# Shaping a minibinder for an ArsR/SmtB family transcription factor

The surface this binder covers combines a helical face, where leucine and valine lie among basic and small polar side chains, with neighbouring strands and the loop that joins them. It belongs to a metalloregulator ArsR/SmtB family transcription factor from Alteromonadaceae. The binder, a 71-residue helical miniprotein, meets it mainly through helices 2 and 3.

Target sequence: MKMQTEHFFRCLADPVRLNLVLLLMHNSNKGELCSCELAEVLNEKLSTVSRHLVLLRNKGIVKENRHELWLYYQMSDELPSWAQDILNSCYQGNQHRLLALPALFQGKGEQRLCS

Starting binder: SSDEEIIKELAKEFQDRFEENDGGDADFDDAADDLYEELKRQGFSDEILNFLIQIAVEEFVSRMDDDDDDD

Structure prediction before any mutation:
Amino acid sequence: MKMQTEHFFRCLADPVRLNLVLLLMHNSNKGELCSCELAEVLNEKLSTVSRHLVLLRNKGIVKENRHELWLYYQMSDELPSWAQDILNSCYQGNQHRLLALPALFQGKGEQRLCS
Amino acid sequence: SSDEEIIKELAKEFQDRFEENDGGDADFDDAADDLYEELKRQGFSDEILNFLIQIAVEEFVSRMDDDDDDD
Repeated sequence: MKMQTEHFFRCLADPVRLNLVLLLMHNSNKGELCSCELAEVLNEKLSTVSRHLVLLRNKGIVKENRHELWLYYQMSDELPSWAQDILNSCYQGNQHRLLALPALFQGKGEQRLCS
Repeated sequence: SSDEEIIKELAKEFQDRFEENDGGDADFDDAADDLYEELKRQGFSDEILNFLIQIAVEEFVSRMDDDDDDD
């Protein structure tokens, strides 16, 4: 089933959902992130982040994996090439949004937030 | 039943009560966050509470999916 172009843009036309996607793209070489890690980095409520992640998953933009009771997210590997090209361009042009986030992934000594 | 079964029942009860109060997205987020904090004070682990929130969120979104998702 092809992703409808309008639904793709509508889904990303929310600041929280866009930041989630950019953050997951930034972290793509480290694997997946759980909802609590994403919420902490974005300084958003867990409930808000979880709701937006479910919306992104339902549109096929991110994929969800479960490890015990924890749910982890990463960019979908089934995105059509046109959507992937748009997101790559968006990511390159919007690095400043990532630099404004709390630096959990960029220099903080790390304990796992989800265990 | 397992911890997962208990969590699913709690999430269902929460969603049923929330719908009686006729709330929207922002109200749901606040109510779910309040539930998390209350159960945290009662000694539930973050692992259980993160999963509880996820199940409640999925039920909320599922019940709203029949509507257009324009934001």

All structures and binding effects described here come from computation, and none has been measured at the bench. Each mutant is made from, and compared with, the baseline, meaning the best design so far. Edits always refer to binder residues.

## Mutant 1

Q: What do F51->G, E58->Q and F60->M do in helix 3?

A: Predicted binding is much weaker. In the baseline, F51 rests against target R66 and L69, E58 forms a salt bridge with target R57, and F60 lies against target R51. The mutant cannot be placed reliably. Glycine removes a packing surface and tends to destabilize helices, making it a plausible but unproven cause.

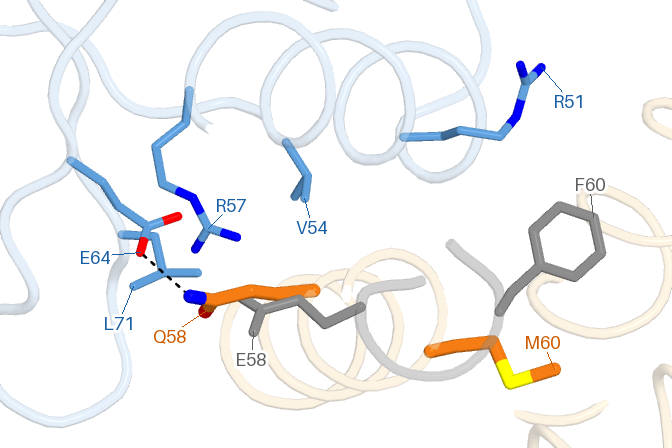
E58->Q and F60->M near target R51, V54 and R57, with old side chains in gray, new ones in orange and target residues in blue. Each close-up shows one of several predicted models, with close polar atoms joined by dashes; the text goes by what most predictions agree on, which may be fewer bonds.

## Mutant 2

Q: How does the binder respond to D30->W, D46->L and V57->H?

A: It underperforms badly in silico, with no dependable docking arrangement. Tryptophan cannot reproduce the salt bridge from D30 to target K45, and histidine may be too bulky and polar for the place V57 fills among target S50, R51 and V54. Baseline D46 only grazes target W70.

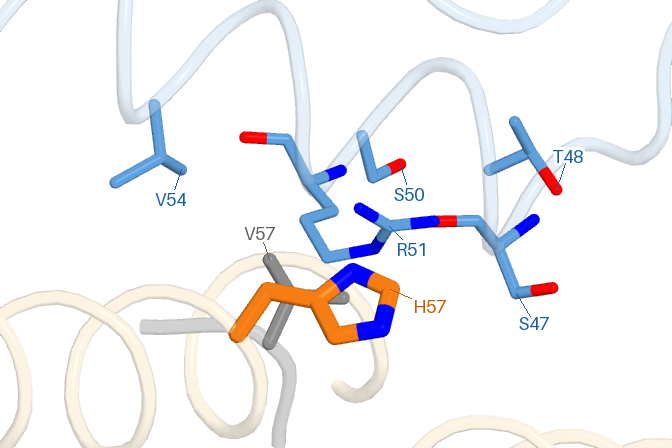
V57->H beside target S50, R51 and V54.

## Mutant 3

Q: What follows from D30->S, Y36->M and I53->H?

A: The combination is predicted to be strongly deleterious. Binder S30 trades the salt bridge to target K45 for a hydrogen bond, and M36 loses the packing on target L46. Binder H53 still meets target L46 and S47, adding a hydrogen bond to the latter, but D29 loses its backbone hydrogen bond to that serine. Links to target R66 and E64 also disappear, and gains at target L69 and R51 apparently do not compensate.

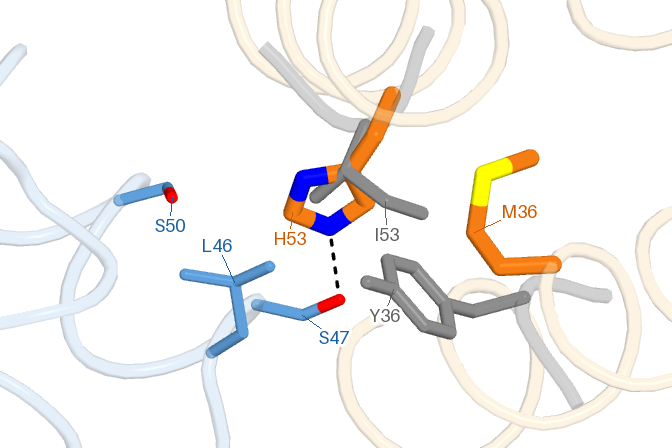
I53->H and Y36->M with target L46, S47 and S50.

## Mutant 4

Q: What happens when helix 2 receives D25->L, D29->A and D33->Y?

A: These edits are predicted to impair binding severely, leaving the binder's position uncertain. Baseline D25 and D29 both pair with target R51, D29 also hydrogen-bonds to target S47 and T48, and D33 sits near target K45. Removing all three carboxylates probably spoils the match to this basic patch.

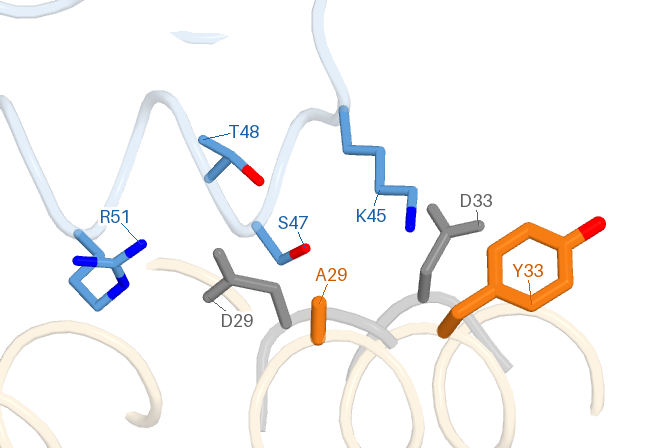
D29->A and D33->Y, overlaid on the earlier pose, near target K45, S47, T48 and R51.

## Mutant 5

Q: How do D33->H, Y36->E, E47->Q and F51->Y fare together?

A: They are predicted to be beneficial, and all four enter the baseline. Binder Y51 keeps the ring's contacts with target R66 and L69, adds a hydrogen bond to that arginine and reaches target L71. Binder Q47 stays against target L69 and W70 without bringing a negative charge near target E68.

In helix 2, H33 settles against target K45, while E36 still meets target L46. Binder N50 gains a hydrogen bond to target S35, though D29 loses packing on target S47. Better fit and less repulsion may both contribute.

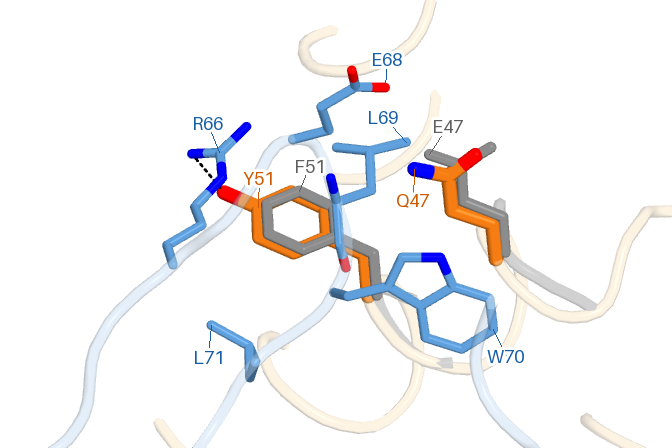
E47->Q and F51->Y with target R66, E68, L69, W70 and L71.

## Mutant 6

Q: What is the effect of F28->L, H33->V and D70->G?

A: Predicted binding is far weaker, and no convincing complex forms. Baseline H33 leans on target K45, F28 only brushes target R51, and D70 in the tail has no lasting contact. Valine may suit both that lysine and helix 2 poorly, though the contacts alone hardly explain so large a loss.

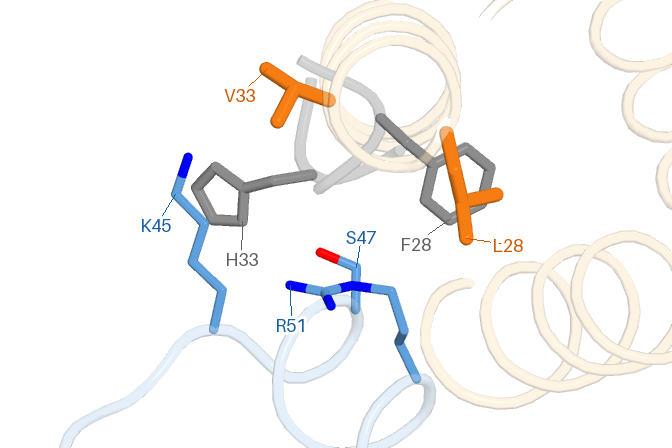
H33->V and F28->L near target K45, S47 and R51.

## Mutant 7

Q: Where do F28->Y, Q47->R, N50->S and D70->E lead?

A: The mutant underperforms by a wide margin in silico. In the baseline, Q47 and N50 both touch target W70, and N50 hydrogen-bonds to target S35. Serine may be too short for that role, and arginine may fit the target's loop poorly, but the new contacts are too uncertain to check.

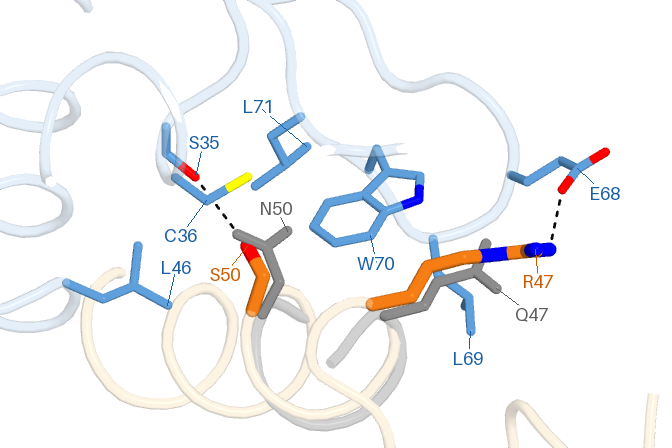
N50->S and Q47->R around target S35, C36, E68, L69 and W70.

## Mutant 8

Q: What comes of Y51->N, E58->I and D71->Y?

A: The set is predicted to be highly deleterious, with no trustworthy binding mode. Asparagine lacks the ring that Y51 spreads across target R66, L69 and L71, and isoleucine cannot pair with target R57 as E58 does. Baseline D71 has no stable partner. As in mutant 1, losing the ring is a reasonable suspect.

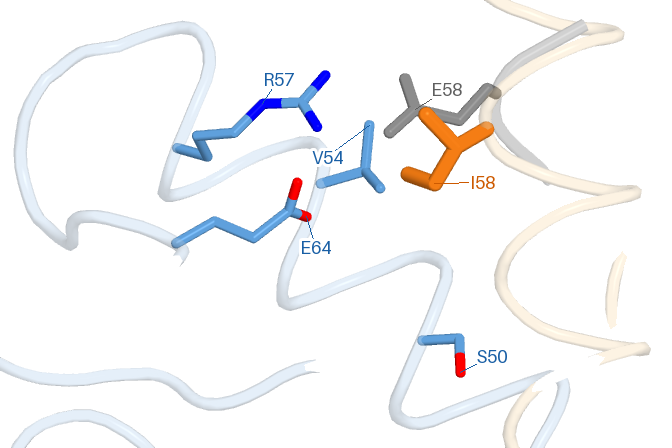
E58->I, overlaid on the earlier pose, beside target V54, R57 and E64.

## Mutant 9

Q: How does a binder with D46->H, N50->Q, Y51->W and V57->N compare?

A: Its predicted binding is much weaker, and its placement is unresolved. Baseline D46 is peripheral, but larger side chains replacing N50 and Y51 could crowd target W70 and L69. Asparagine also puts a polar amide where V57 offers a nonpolar surface to target V54. These effects cannot be separated.

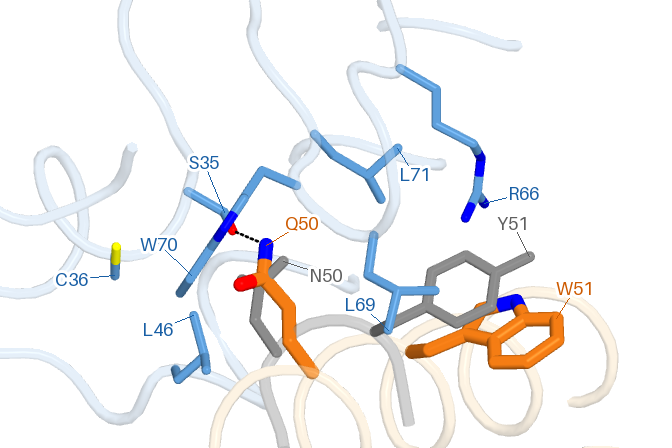
N50->Q and Y51->W among target S35, R66, L69, W70 and L71.

## Mutant 10

Q: What changes with I48->L, F60->Y and D70->A?

A: This mutant outperforms the baseline in silico and replaces it. Binder L48 still only skims target L69, and Y60 lies against target R51 as phenylalanine does. In the tail, A70 sheds a charge and lightly touches target R10, while binder E4 gains packing on target L69. These modest shifts do not clearly explain the gain.

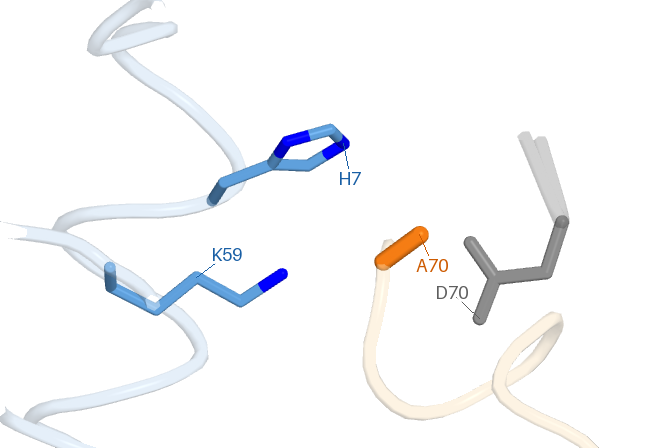
D70->A near target H7 and K59, with the old binder overlaid on the new pose.

## Mutant 11

Q: What do E36->L, D69->E and A70->D bring?

A: They are predicted to be neutral, so the baseline stays. Binder L36 touches target L46 less than glutamate does, and neither edited tail residue holds a contact. Binder N50 gains a hydrogen bond to the backbone of target L69, and V61 reaches target L55, without net benefit.

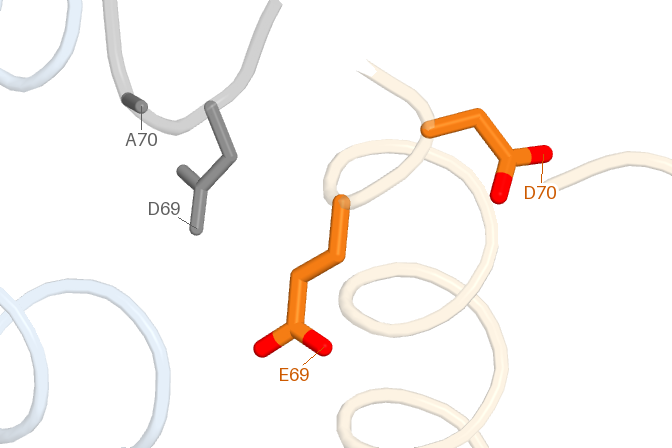
A70->D and D69->E, with the old binder overlaid on the new pose and no target residue close enough to draw.

## Mutant 12

Q: How do E4->L, D46->N and E58->S affect the design?

A: Predicted binding is essentially unchanged, and the edits are not kept. Binder L4 retains packing on target L69 but loses the salt bridge to target R66, which gains a hydrogen bond from binder Q54. Binder N46 remains marginal. Binder S58 gives up target V54 and R57 but also removes a like charge near target E64, so losses and gains may cancel.

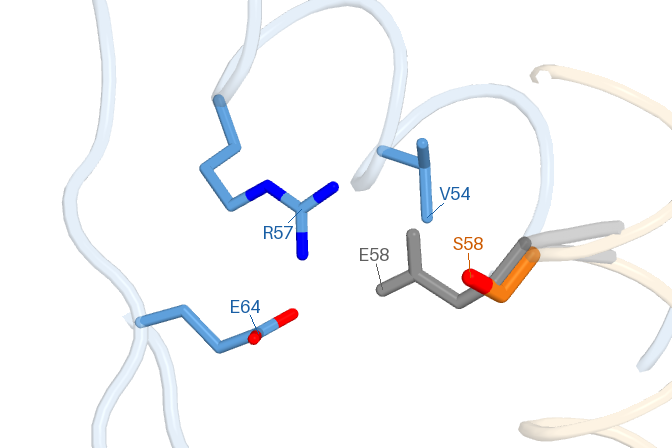
E58->S with target V54, R57 and E64.

## Mutant 13

Q: What results from the aromatic edits D25->W, Q47->Y and Q54->Y?

A: The mutant ties with the baseline in silico and is set aside. Binder Y54 keeps target L71, adds packing on target V54 and E64, and hydrogen-bonds to target R57 and E64. Binder Y47 hydrogen-bonds to target E68 and the L69 backbone. However, W25 loses hold of target R51, perhaps offsetting these additions.

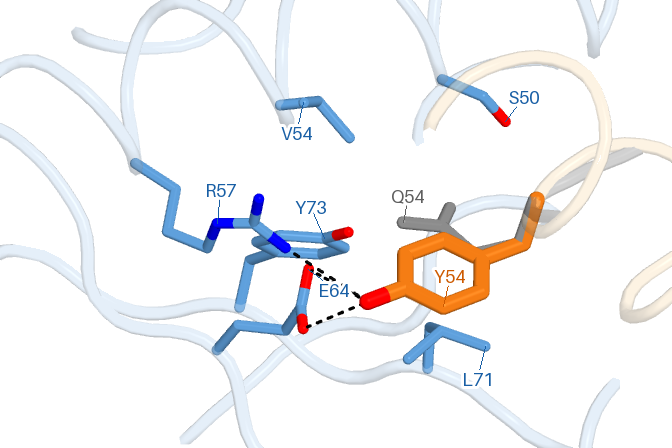
Q54->Y among target V54, R57, E64, L71 and Y73.

## Mutant 14

Q: What happens with Q15->V, V61->I and D69->A?

A: Predicted binding is stronger, and all three edits are carried forward. Where V61 meets only target V54, the larger I61 also reaches target R51 and L55, although binder E36 slips away from target L46. Binder positions 15 and 69 have no persistent target contact before or after. Fuller nonpolar packing by I61 is the most visible explanation, but that edit is not tested alone.

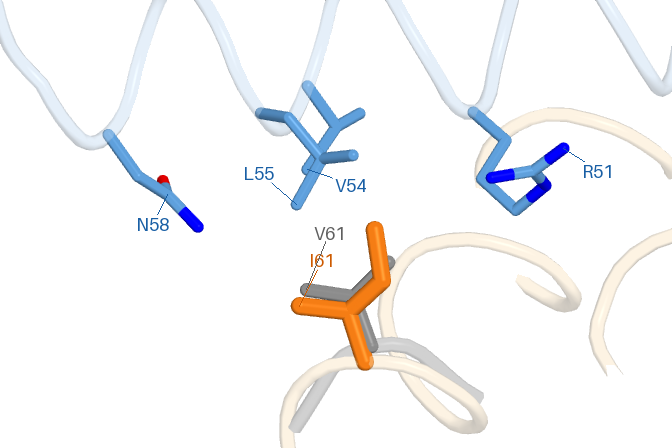
V61->I beside target R51, V54, L55 and N58.

## Mutant 15

Q: How does the design take D25->L, D46->N and N50->H?

A: The edits are predicted to impair binding. Binder L25 touches target R51 without a salt bridge, and N46 still just grazes target W70. Binder H50 keeps target C36 and W70 and adds target L46, but forfeits the hydrogen bond to target S35. Binder Y51 and Y60 also lose packing on target R66 and R51, respectively, suggesting that helix 3 sits less well.

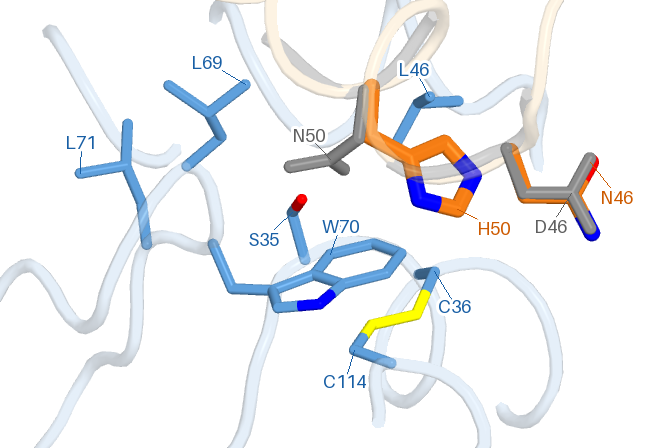
N50->H and D46->N near target S35, C36, L46 and W70.

## Mutant 16

Q: What is the outcome of E36->K, E58->K and I61->R?

A: They are predicted to be severely deleterious, and no reliable pose emerges. Baseline E36 scarcely meets target L46, but K58 would face target R57, and R61 would bring charge to the patch of target R51, V54 and L55. Repulsion from these arginines is a likely contributor.

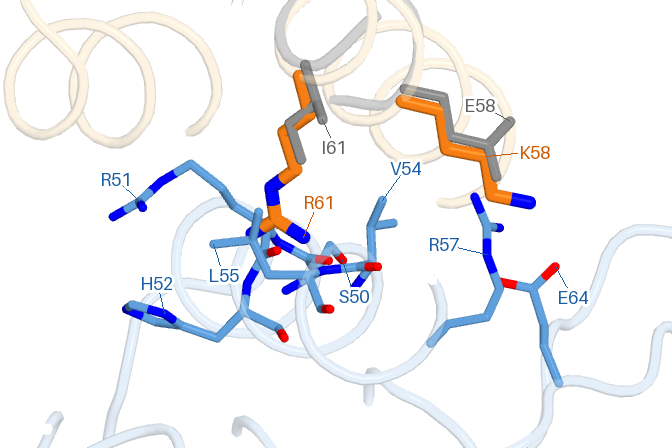
I61->R and E58->K, overlaid on the earlier pose, with target R51, V54, L55 and R57.

## Mutant 17

Q: Where do D25->L, E36->K, Q47->E and A70->D leave the binder?

A: Predicted binding is about the same, and the baseline stands. Binder L25 loses target R51, E47 swaps a hydrogen bond to target E68 for a like-charge encounter, and Q54 loses its hydrogen bonds to target E64 and Y73. Binder K36 stays peripheral. New salt bridges from D70 to target R10 and K59 may compensate, although the same aspartate makes none in mutant 11.

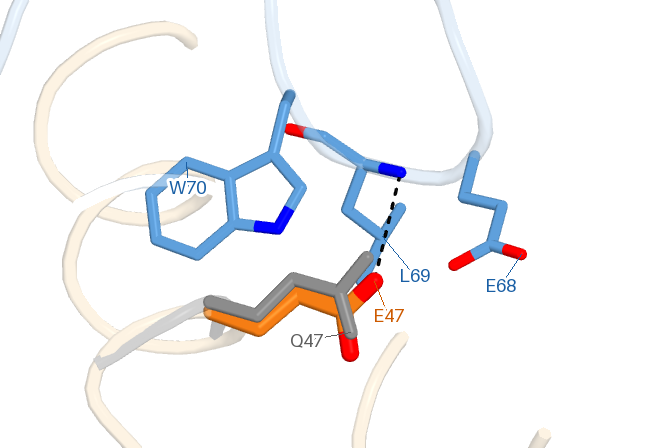
Q47->E beside target E68, L69 and W70.

## Mutant 18

Q: What do K12->L, D25->L and E36->M do together?

A: Their predicted effect is neutral, and they are not adopted. Binder positions 12 and 36 make little or no target contact either way. Binder L25 gives up the salt bridge to target R51, while D29 gains packing on that arginine, possibly covering for it. Some contacts with target R66 and E64 lapse, and binder N50 adds a hydrogen bond to the backbone of target L69.

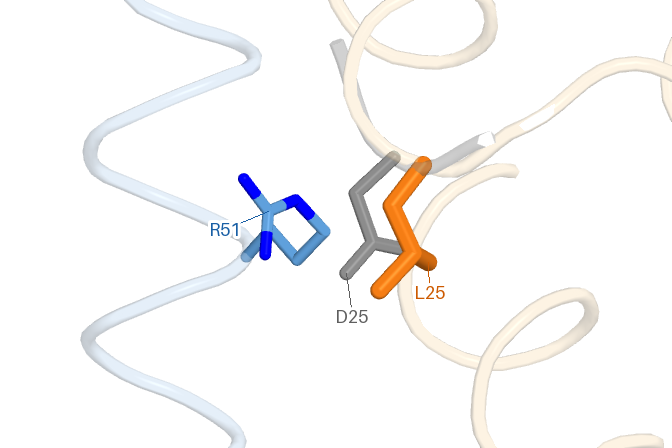
D25->L next to target R51.

## What this target wants from a binder

The best design is mutant 14, which also inherits the edits of mutants 5 and 10. Its interface is confidently modelled, and its predicted binding is much stronger than the starting binder's.

Final binder: SSDEEIIKELAKEFVDRFEENDGGDADFDDAAHDLEEELKRQGFSDQLLNYLIQIAVEEYISRMDDDDAAD

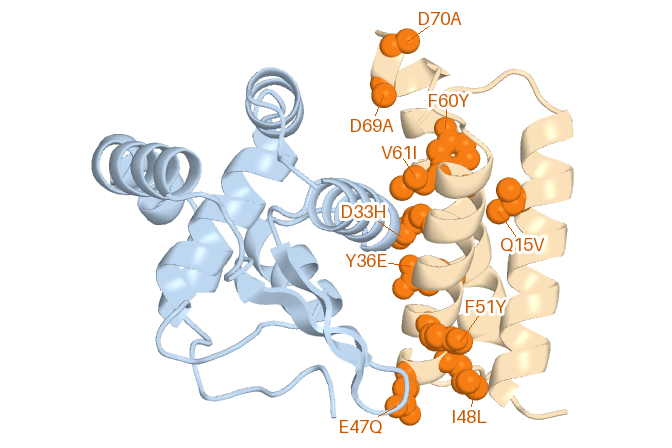
The final complex, with the target in pale blue, the binder in pale orange and side chains that differ from the start as orange spheres.

Because edits always arrive in groups, preferences at single positions are inferences. Along binder helix 3, the predictions favor nonpolar I53, V57 and I61 against the target surface running from L46 to L55, with aromatic Y60 on target R51. They favor tyrosine at binder position 51 against target R66 and L69, and neutral amides at binder positions 47 and 50 around target W70. Binder Q54 supplies hydrogen bonds to the target's strands, though tyrosine appears tolerable there and at position 47.

On helix 2, the predictions favor acidic D29 facing target S47, T48 and R51, with D30 and H33 at target K45. The salt bridges of binder E4, D25 and E58 appear negotiable, since each disappears in a neutral mutant. The predictions argue against stripping several acids from helix 2 at once, removing or enlarging the ring system at binder position 51, making positions 53 or 57 polar, and placing positive charges at positions 58 and 61, opposite the target's arginines.